A tyrosine on a β-strand stood out in the binding site of this target, a TY-Chap central domain-containing protein from Cyanophyceae. The site also offered a cluster of aspartates and a patch of aliphatic side chains.

Target sequence: MKFKTSAQQICYDKIEPWVADICKDQYIPPSNLPIFIVPVGSATAMIEVLPWGETESVISAWSYVVTGADITPELMRFLLEQNFDLQFGAFSLDKDGDIRFQASLVGSSCDKNELETSVNAVLKVADDYDDRIIETWGGKRASDRLA

Starting minibinder, 87 residues: MTFDELREILNELEEYATKLLGDSSRKIVKRLVEKALEADDPEEMADYALVIAELIAAAYPRSGDDESLKKVIKIAKKVERFLEENS

Predicted starting complex, target first:
């Protein structure tokens, strides 16, 4: 697939070497896709480079937190309350009801430190919350960490 | 390589992901397969198939099935050759 706008391609080209630095030996080249798979230790984040009109782009960094949890009204309220309290990013549900944490960055203004900090923070929030969610609502930890 | 051939490869890769990977990596593969099935042309679908195969190979735990891993690597090379020939 090719990029839909030149702004999307410019952002992708800018951040690719920064993503490679984050992944080190685990880097997976994306083969002309507007995405990066970002393994960091036993966790994995996704980065999508999305068009935003003709002249801008959005970098969406996200990770799964818990899969297979019981999506009760109590759990949904808990996630929304955490979104209010968190300094950035938000929990969300995918179409299967699996819990993700994601942050969006404006592509043109993003620098290397902002990208690295944001990806690591997404993964840290995912790890900080996985066991808390599982203890009450079940499911499986999204990271491949055994303990 | 045709859409039908690539869809068969994507199905194989999802089966290998289920067999070889933990739950989170398998879920990521499922999402990538869904995006791949929405591709507009065979080259785009092949790009997804290559990334999926490389993810499976990279995330594979060492205690797993070496024969299945070899087949995933063979799929990756076949798809990579198709992409090189069409670029």
């Amino acid at each position: 697939m090719k990029f839909k706008t030149s702004a999307q391609q410019i952002c992708y080209d800018k951040i690719e070497p920064w993503v490679a630095d984050i992944c080190k030996d685990q880097y997976i080249p994306p083969s002309n896709l507007p995405i990066f798979i970002v393994p960091v230790g036993s966790a994995t984040a996704m980065i999508e480079v999305l068009p935003w009109g003709e002249t801008e782009s959005v970098i969406s960094a996200w990770s799964y937190v818990v899969t297979g949890a019981d999506i009760t009204p109590e759990l949904m309220r808990f996630l929304l309350e955490q979104n209010f309290d968190l300094q950035f990013g938000a929990f969300s549900l995918d179409k299967d009801g699996d819990i993700r944490f994601q942050a969006s960055l404006v592509g043109s203004s993003c620098d290397k430190n902002e990208l690295e900090t944001s990806v690591n923070a997404v993964l840290k929030v995912a790890d900080d919350y996985d066991d808390r969610i599982i203890e009450t609502w079940g499911g499986k930890r999204a990271s491949d960490r055994l303990a | 390589m045709t859409f039908d051939e690539l869809r068969e490869i994507l199905n194989e890769l999802e089966e290998y992901a289920t067999k070889l990977l933990g739950d989170s990596s398998r879920k990521i593969v499922k999402r990538l397969v869904e995006k791949a099935l929405e591709a507009d042309d065979p080259e785009e679908m092949a790009d997804y198939a290559l990334v999926i195969a490389e993810l499976i190979a990279a995330a594979y735990p060492r205690s797993g099935d070496d024969e299945s891993l070899k087949k995933v690597i063979k799929i990756a090379k076949k798809v990579e050759r198709f992409l090189e020939e069409n670029s």

Binder helix 2 crossed that tyrosine, Tyr64, and paired with target Asp94, Asp96 and Asp98, while helix 3 covered target Ile28, Leu33 and Ile37. Nothing was tested at the bench; all structures and outcomes were computed predictions. Each variant was compared with its parent sequence, the best design up to then.

## Variant 1: Val51His

With Val51His in helix 3, the modelled interface deteriorated. Valine had rested against target Leu33, whereas histidine met Ser31 and Ile37. A polar ring probably suited this largely nonpolar patch less well.

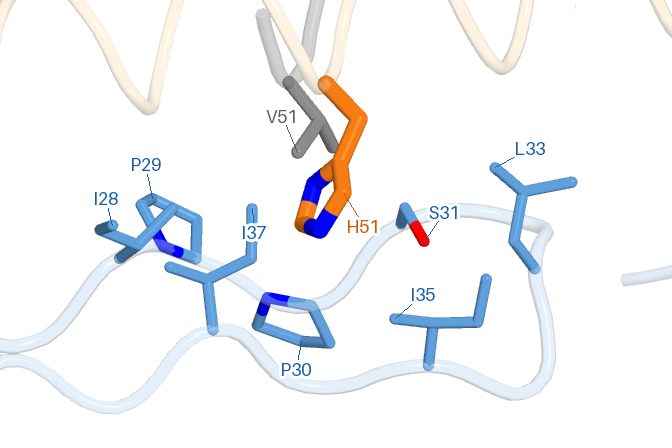
Val51His, with the old side chain gray, the new one orange and target residues, including Ser31, Leu33 and Ile37, blue. In every panel, a dashed line is a polar contact in that particular model; a bond that most other predictions lack is treated as absent in the text.

## Variant 2: Ser24Lys and Arg31Lys

The helix 2 replacements Ser24Lys and Arg31Lys made the modelled interface deteriorate. Serine had hydrogen-bonded to the backbone of target Ala142, and arginine had engaged Tyr64, Asp94 and Asp96, a network that lysine might struggle to match. The variant could not be placed reliably, so its contacts were unknown.

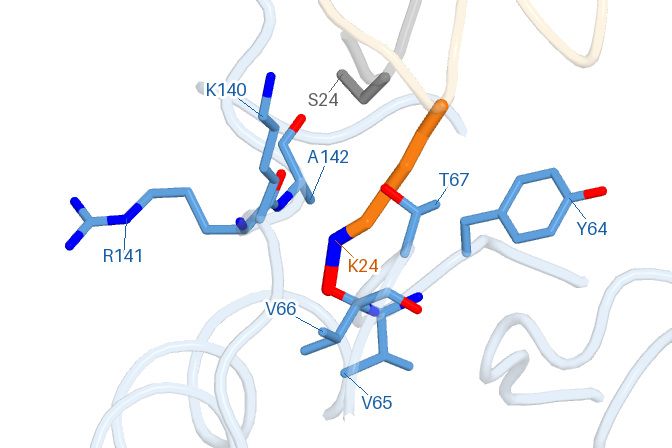
Ser24Lys near target Tyr64, Arg141 and Ala142.

## Variant 3: Glu54Leu

Glu54Leu in helix 3 left the modelled interface about the same and was not kept. Glutamate had only grazed target Ile28 and Pro29, and leucine packed against that isoleucine. Binder Asp47 and Ala58 also gained contacts, perhaps offset by the loss of the Ser24 hydrogen bond to target Ala142.

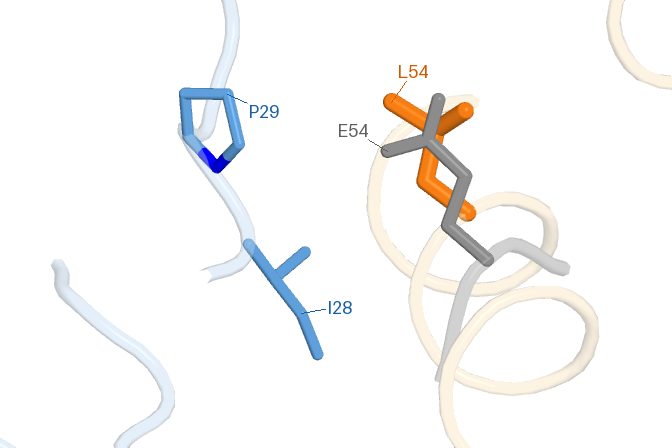
Glu54Leu beside target Ile28 and Pro29.

## Variant 4: Ser24Met and Tyr48Leu

Ser24Met with Tyr48Leu caused a large deterioration of the modelled interface. The pair removed a hydroxyl beside target Ala142 and a helix 3 aromatic ring from target Leu33. No dependable pose emerged, and neither loss could be singled out.

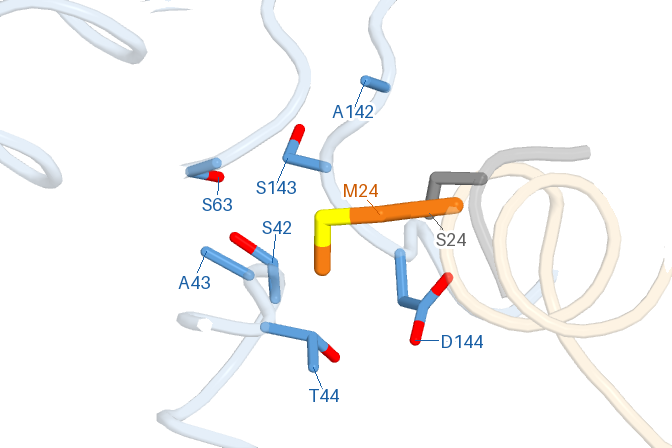
Ser24Met among target Ala43, Thr44 and Ala142.

## Variant 5: Glu34Lys and Val51Phe

When Glu34Lys accompanied Val51Phe, the modelled interface deteriorated. Glu34 in helix 2 had formed a salt bridge with target Lys95, so reversing its charge may have caused repulsion, while phenylalanine may have crowded target Leu33. The pose was too uncertain to check either idea.

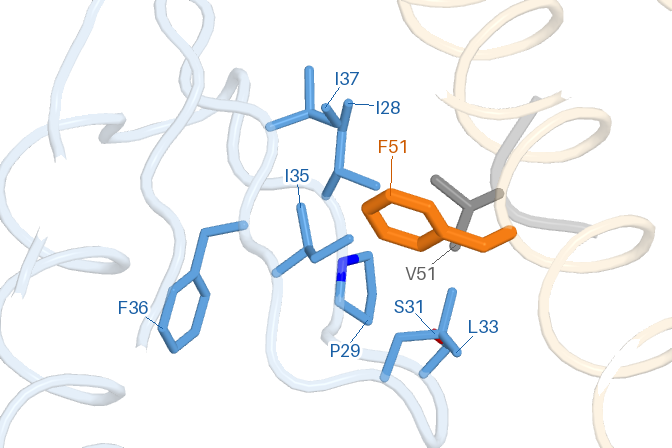
Val51Phe near target Leu33, Ile35 and Ile37.

## Variant 6: Val51Ala and Leu55Lys

After Val51Ala and Leu55Lys, the modelled interface deteriorated. The original helix 3 pair had covered target Leu33, Ile28 and Ile37. Shrinking one and charging the other plausibly spoiled this hydrophobic cover, although no trustworthy placement was obtained.

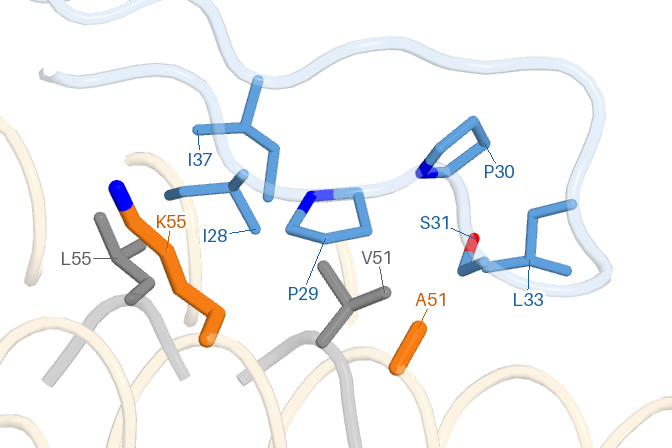
Leu55Lys and Val51Ala with target Ile28, Leu33 and Ile37.

## Variant 7: Ser24Ile

With Ser24Ile, the modelled interface held roughly steady, and the parent sequence stayed. Isoleucine exchanged the hydrogen bond to target Ala142 for packing on Tyr64, Arg141 and Ala142, with gains and losses elsewhere. A larger side chain was therefore tolerable here.

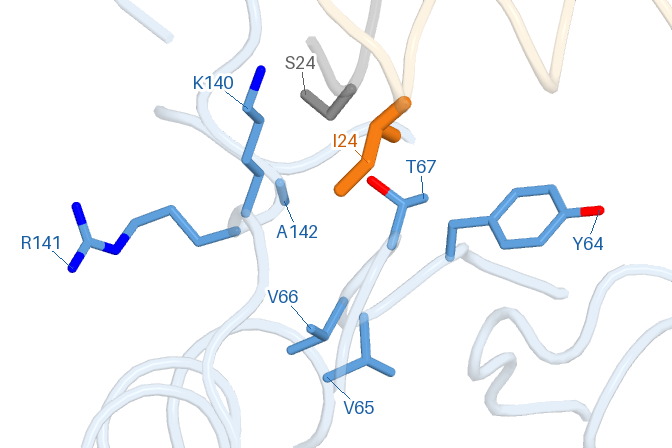
Ser24Ile beside target Tyr64, Arg141 and Ala142.

## Variant 8: Ser24Lys and Val51Ser

Combining Ser24Lys with Val51Ser led the modelled interface to deteriorate. The binder's position was unresolved, but its hydrogen bond to target Ala142 and its nonpolar contact with Leu33 may both have suffered.

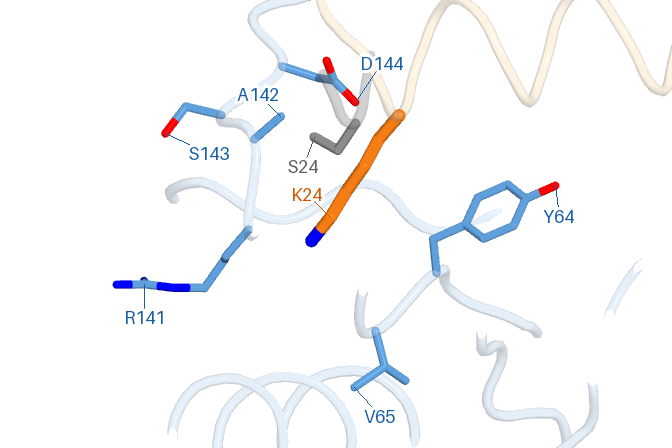
Ser24Lys near target Tyr64, Ala142 and Asp144.

## Variant 9: Ile28Val and Lys35Trp

Ile28Val and Lys35Trp, both in binder helix 2, improved the modelled interface greatly and entered the parent sequence. Isoleucine had touched target Thr44, Met46 and Tyr64; the smaller valine met Thr44 and Trp62. Lysine had scarcely reached target Glu48, whereas tryptophan lay against both Met46 and Glu48.

Binder Leu32 also reached target Met46, and binder Ser24 gained hydrogen bonds to the backbone of Thr44 and Ala142. A broad ring at one position and less bulk at the other may have seated the helix better, but neither replacement was tried alone.

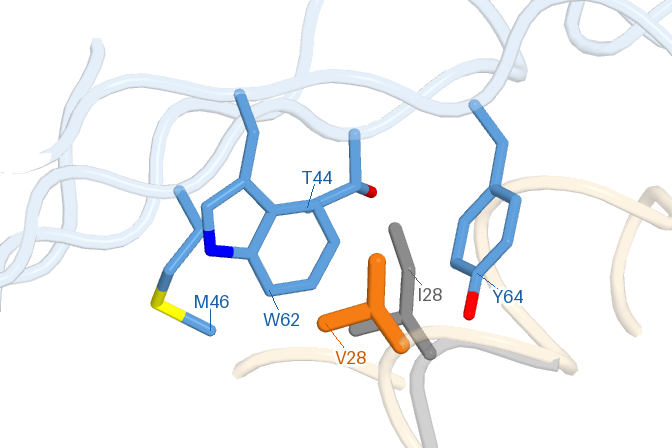
Ile28Val among target Thr44, Met46, Trp62 and Tyr64.

## Variant 10: Val28Phe and Glu34Asp

Val28Phe and Glu34Asp made the modelled interface deteriorate sharply from that of the new parent sequence. Phenylalanine left target Trp62 for Ala45 and Met46, and the binder shifted, losing hydrogen bonds to target Thr44 and Thr67. The shorter aspartate lost the bridge to target Lys95 and sat near the like-charged Asp96. Both crowding and repulsion were plausible causes.

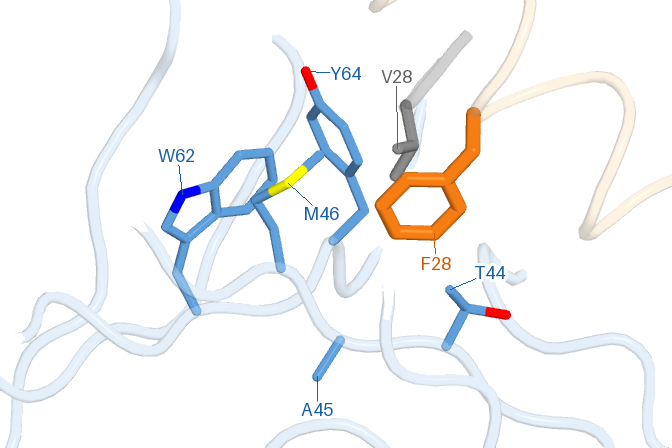
Val28Phe with target Thr44, Ala45, Met46 and Trp62.

## Variant 11: Glu44Asn and Asp47Glu

With Glu44Asn and Asp47Glu in helix 3, the modelled interface deteriorated. Binder position 44, previously without a stable partner, hydrogen-bonded to target Asn32, while position 47 switched its bond from Asn32 to Ser31. These bonds apparently did not compensate for packing lost at target Met46 and Ile37 and a lost salt bridge to Asp96.

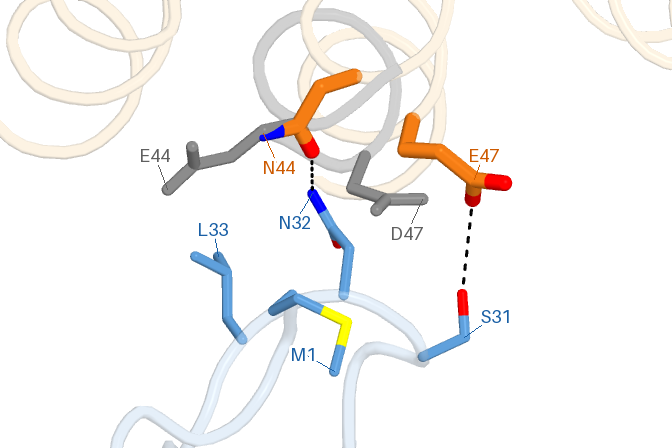
Asp47Glu and Glu44Asn near target Ser31, Asn32 and Leu33.

## Variant 12: Ser24Val and Arg31Trp

Ser24Val together with Arg31Trp brought a deterioration in the modelled interface. Valine lacked serine's hydrogen bond to the backbone of target Thr44. Tryptophan kept a bond to target Tyr64 and touched Trp62 but, being neutral, could not replace arginine's salt bridges to Asp94 and Asp96.

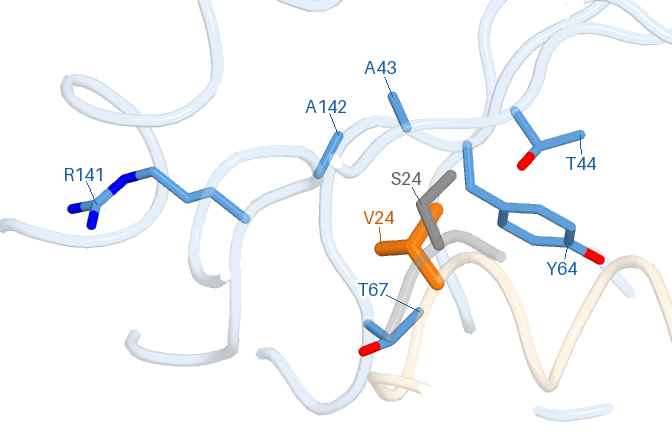
Ser24Val beside target Thr44, Tyr64 and Ala142.

## Variant 13: Leu21Ile and Val51Leu

Following Leu21Ile and Val51Leu, the modelled interface deteriorated severely. Binder loop position 21 had no lasting contact in either form, and Leu51 kept target Ile37 while adding Ser31. These local changes hardly explained the result, though hydrogen bonds from helix 2 to target Thr44 and Thr67 also disappeared.

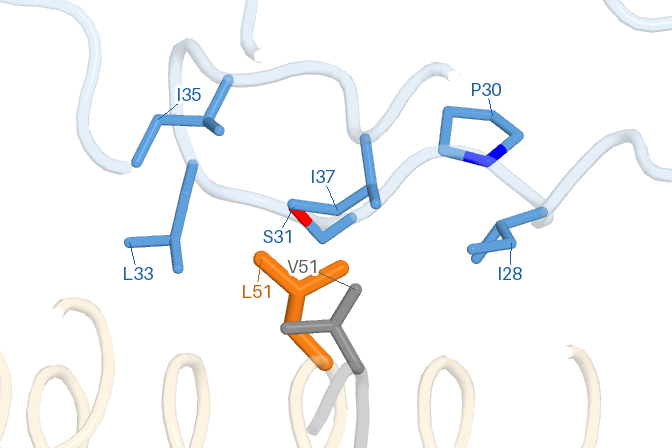
Val51Leu near target Ser31, Leu33 and Ile37.

## Variant 14: Asp47Tyr

Asp47Tyr caused the modelled interface to deteriorate. Tyrosine preserved aspartate's hydrogen bond to target Asn32 and its packing on Asn32 and Leu33, and added Ser31. The contacts did not account for the decline.

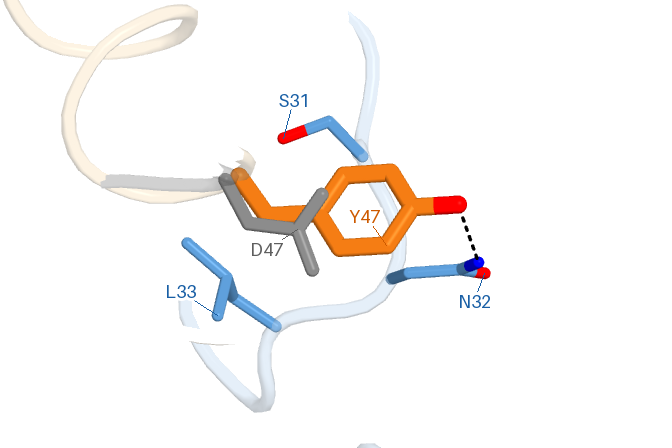
Asp47Tyr beside target Ser31, Asn32 and Leu33.

## Variant 15: Leu21Arg and Tyr48Met

With Leu21Arg and Tyr48Met, the modelled interface deteriorated greatly. The previously unengaged position 21 gained a salt bridge to target Asp144, and methionine touched target Asn32 where tyrosine had covered Leu33. Binder Arg31, however, lost its bridges to target Asp94 and Asp96, which may have outweighed the new pairing.

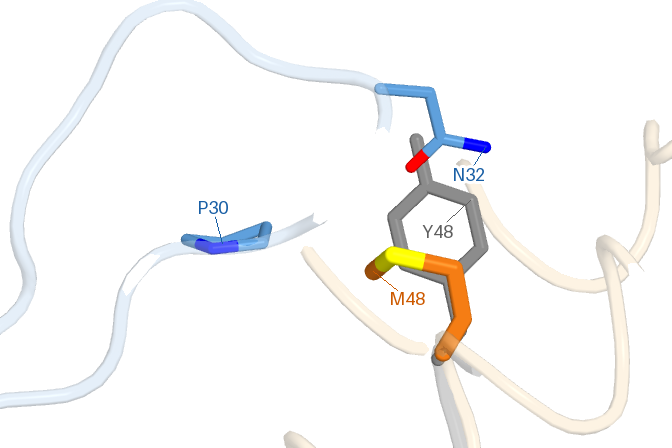
Tyr48Met near target Pro30 and Asn32, with the old binder laid onto the new pose.

## Variant 16: Lys27Tyr

Lys27Tyr in helix 2 produced a steep deterioration of the modelled interface. Tyrosine still packed against target Tyr64 and Thr67, but lysine's salt bridges to Asp94, Asp96 and Asp98 were gone. As a lone replacement, it strongly suggested that this position needed its positive charge.

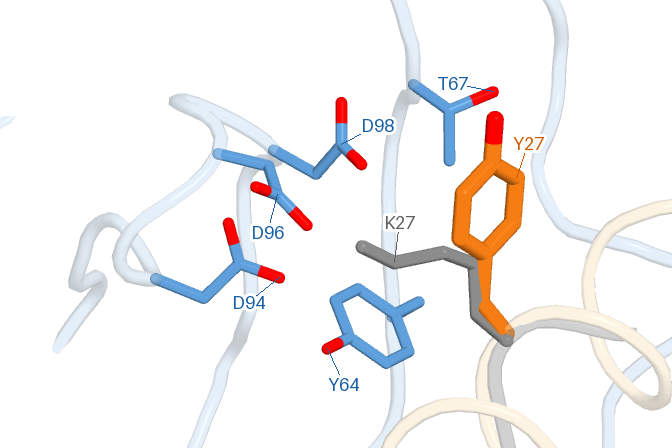
Lys27Tyr among target Tyr64, Thr67, Asp94, Asp96 and Asp98.

## Variant 17: Lys30Gly and Leu32His

When helix 2 received Lys30Gly and Leu32His, the modelled interface deteriorated drastically, and no reliable pose remained. Lysine had paired with target Asp96, and leucine had covered Ile37 and Met46. Glycine removed the charge and may have loosened the helix, while histidine was probably too polar for those hydrophobic partners.

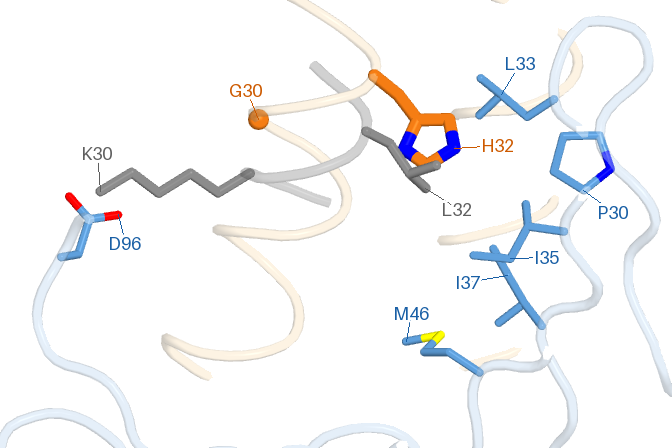
Leu32His and Lys30Gly with target Ile37, Met46 and Asp96.

## Variant 18: Gly22Asn

Gly22Asn, in the loop before helix 2, improved the modelled interface and was kept. Glycine had offered only a backbone hydrogen bond to target Asp144. Asparagine bonded to and packed against Asp144 and also bonded to the backbone of target Ser42, while binder Asp23 gained a salt bridge to target Lys140. An amide can both donate and accept hydrogen bonds, which probably helped anchor the loop.

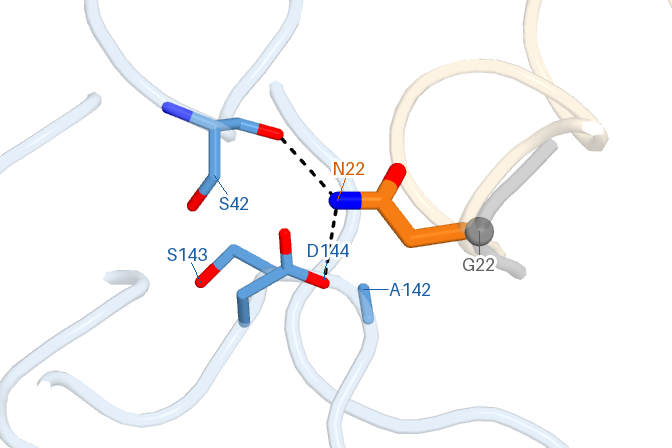
Gly22Asn near target Ser42, Ala142, Ser143 and Asp144.

## What the predictions favored

The best design carried Gly22Asn, Ile28Val and Lys35Trp, and its modelled interface was confidently predicted and greatly improved over the start.

Final sequence: MTFDELREILNELEEYATKLLNDSSRKVVKRLVEWALEADDPEEMADYALVIAELIAAAYPRSGDDESLKKVIKIAKKVERFLEENS

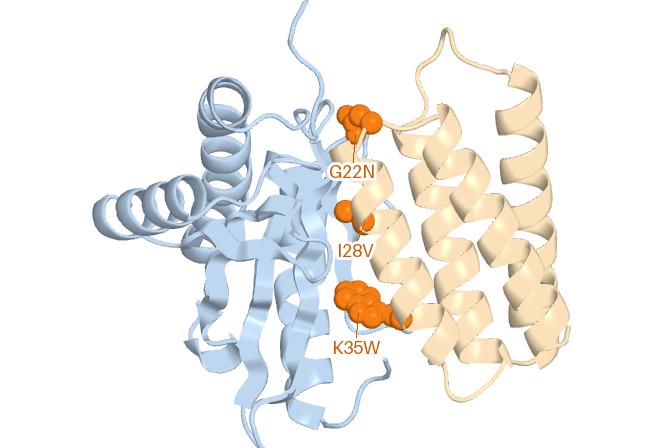
The final complex, with the target pale blue, the binder pale orange and the side chains from Gly22Asn, Ile28Val and Lys35Trp as orange spheres.

The predictions favored positive side chains facing the target's aspartate cluster: most clearly binder Lys27, and less certainly Lys30 and Arg31, which were replaced only in pairs. Binder Asn22, Asp23 and Ser24 provided hydrogen bonds around the target loop from Lys140 to Asp144, though position 24 also accepted isoleucine.

Over the target's strands, the favored combination was a compact Val28, a hydrophobic Leu32 and a broad Trp35. Binder Tyr48, Val51 and Leu55 covered the aliphatic patch, with aspartate preferred at position 47. The predictions argued against losing salt bridges to the aspartates, putting polar groups on the hydrophobic patch, and enlarging binder positions 47, 51 and possibly 28.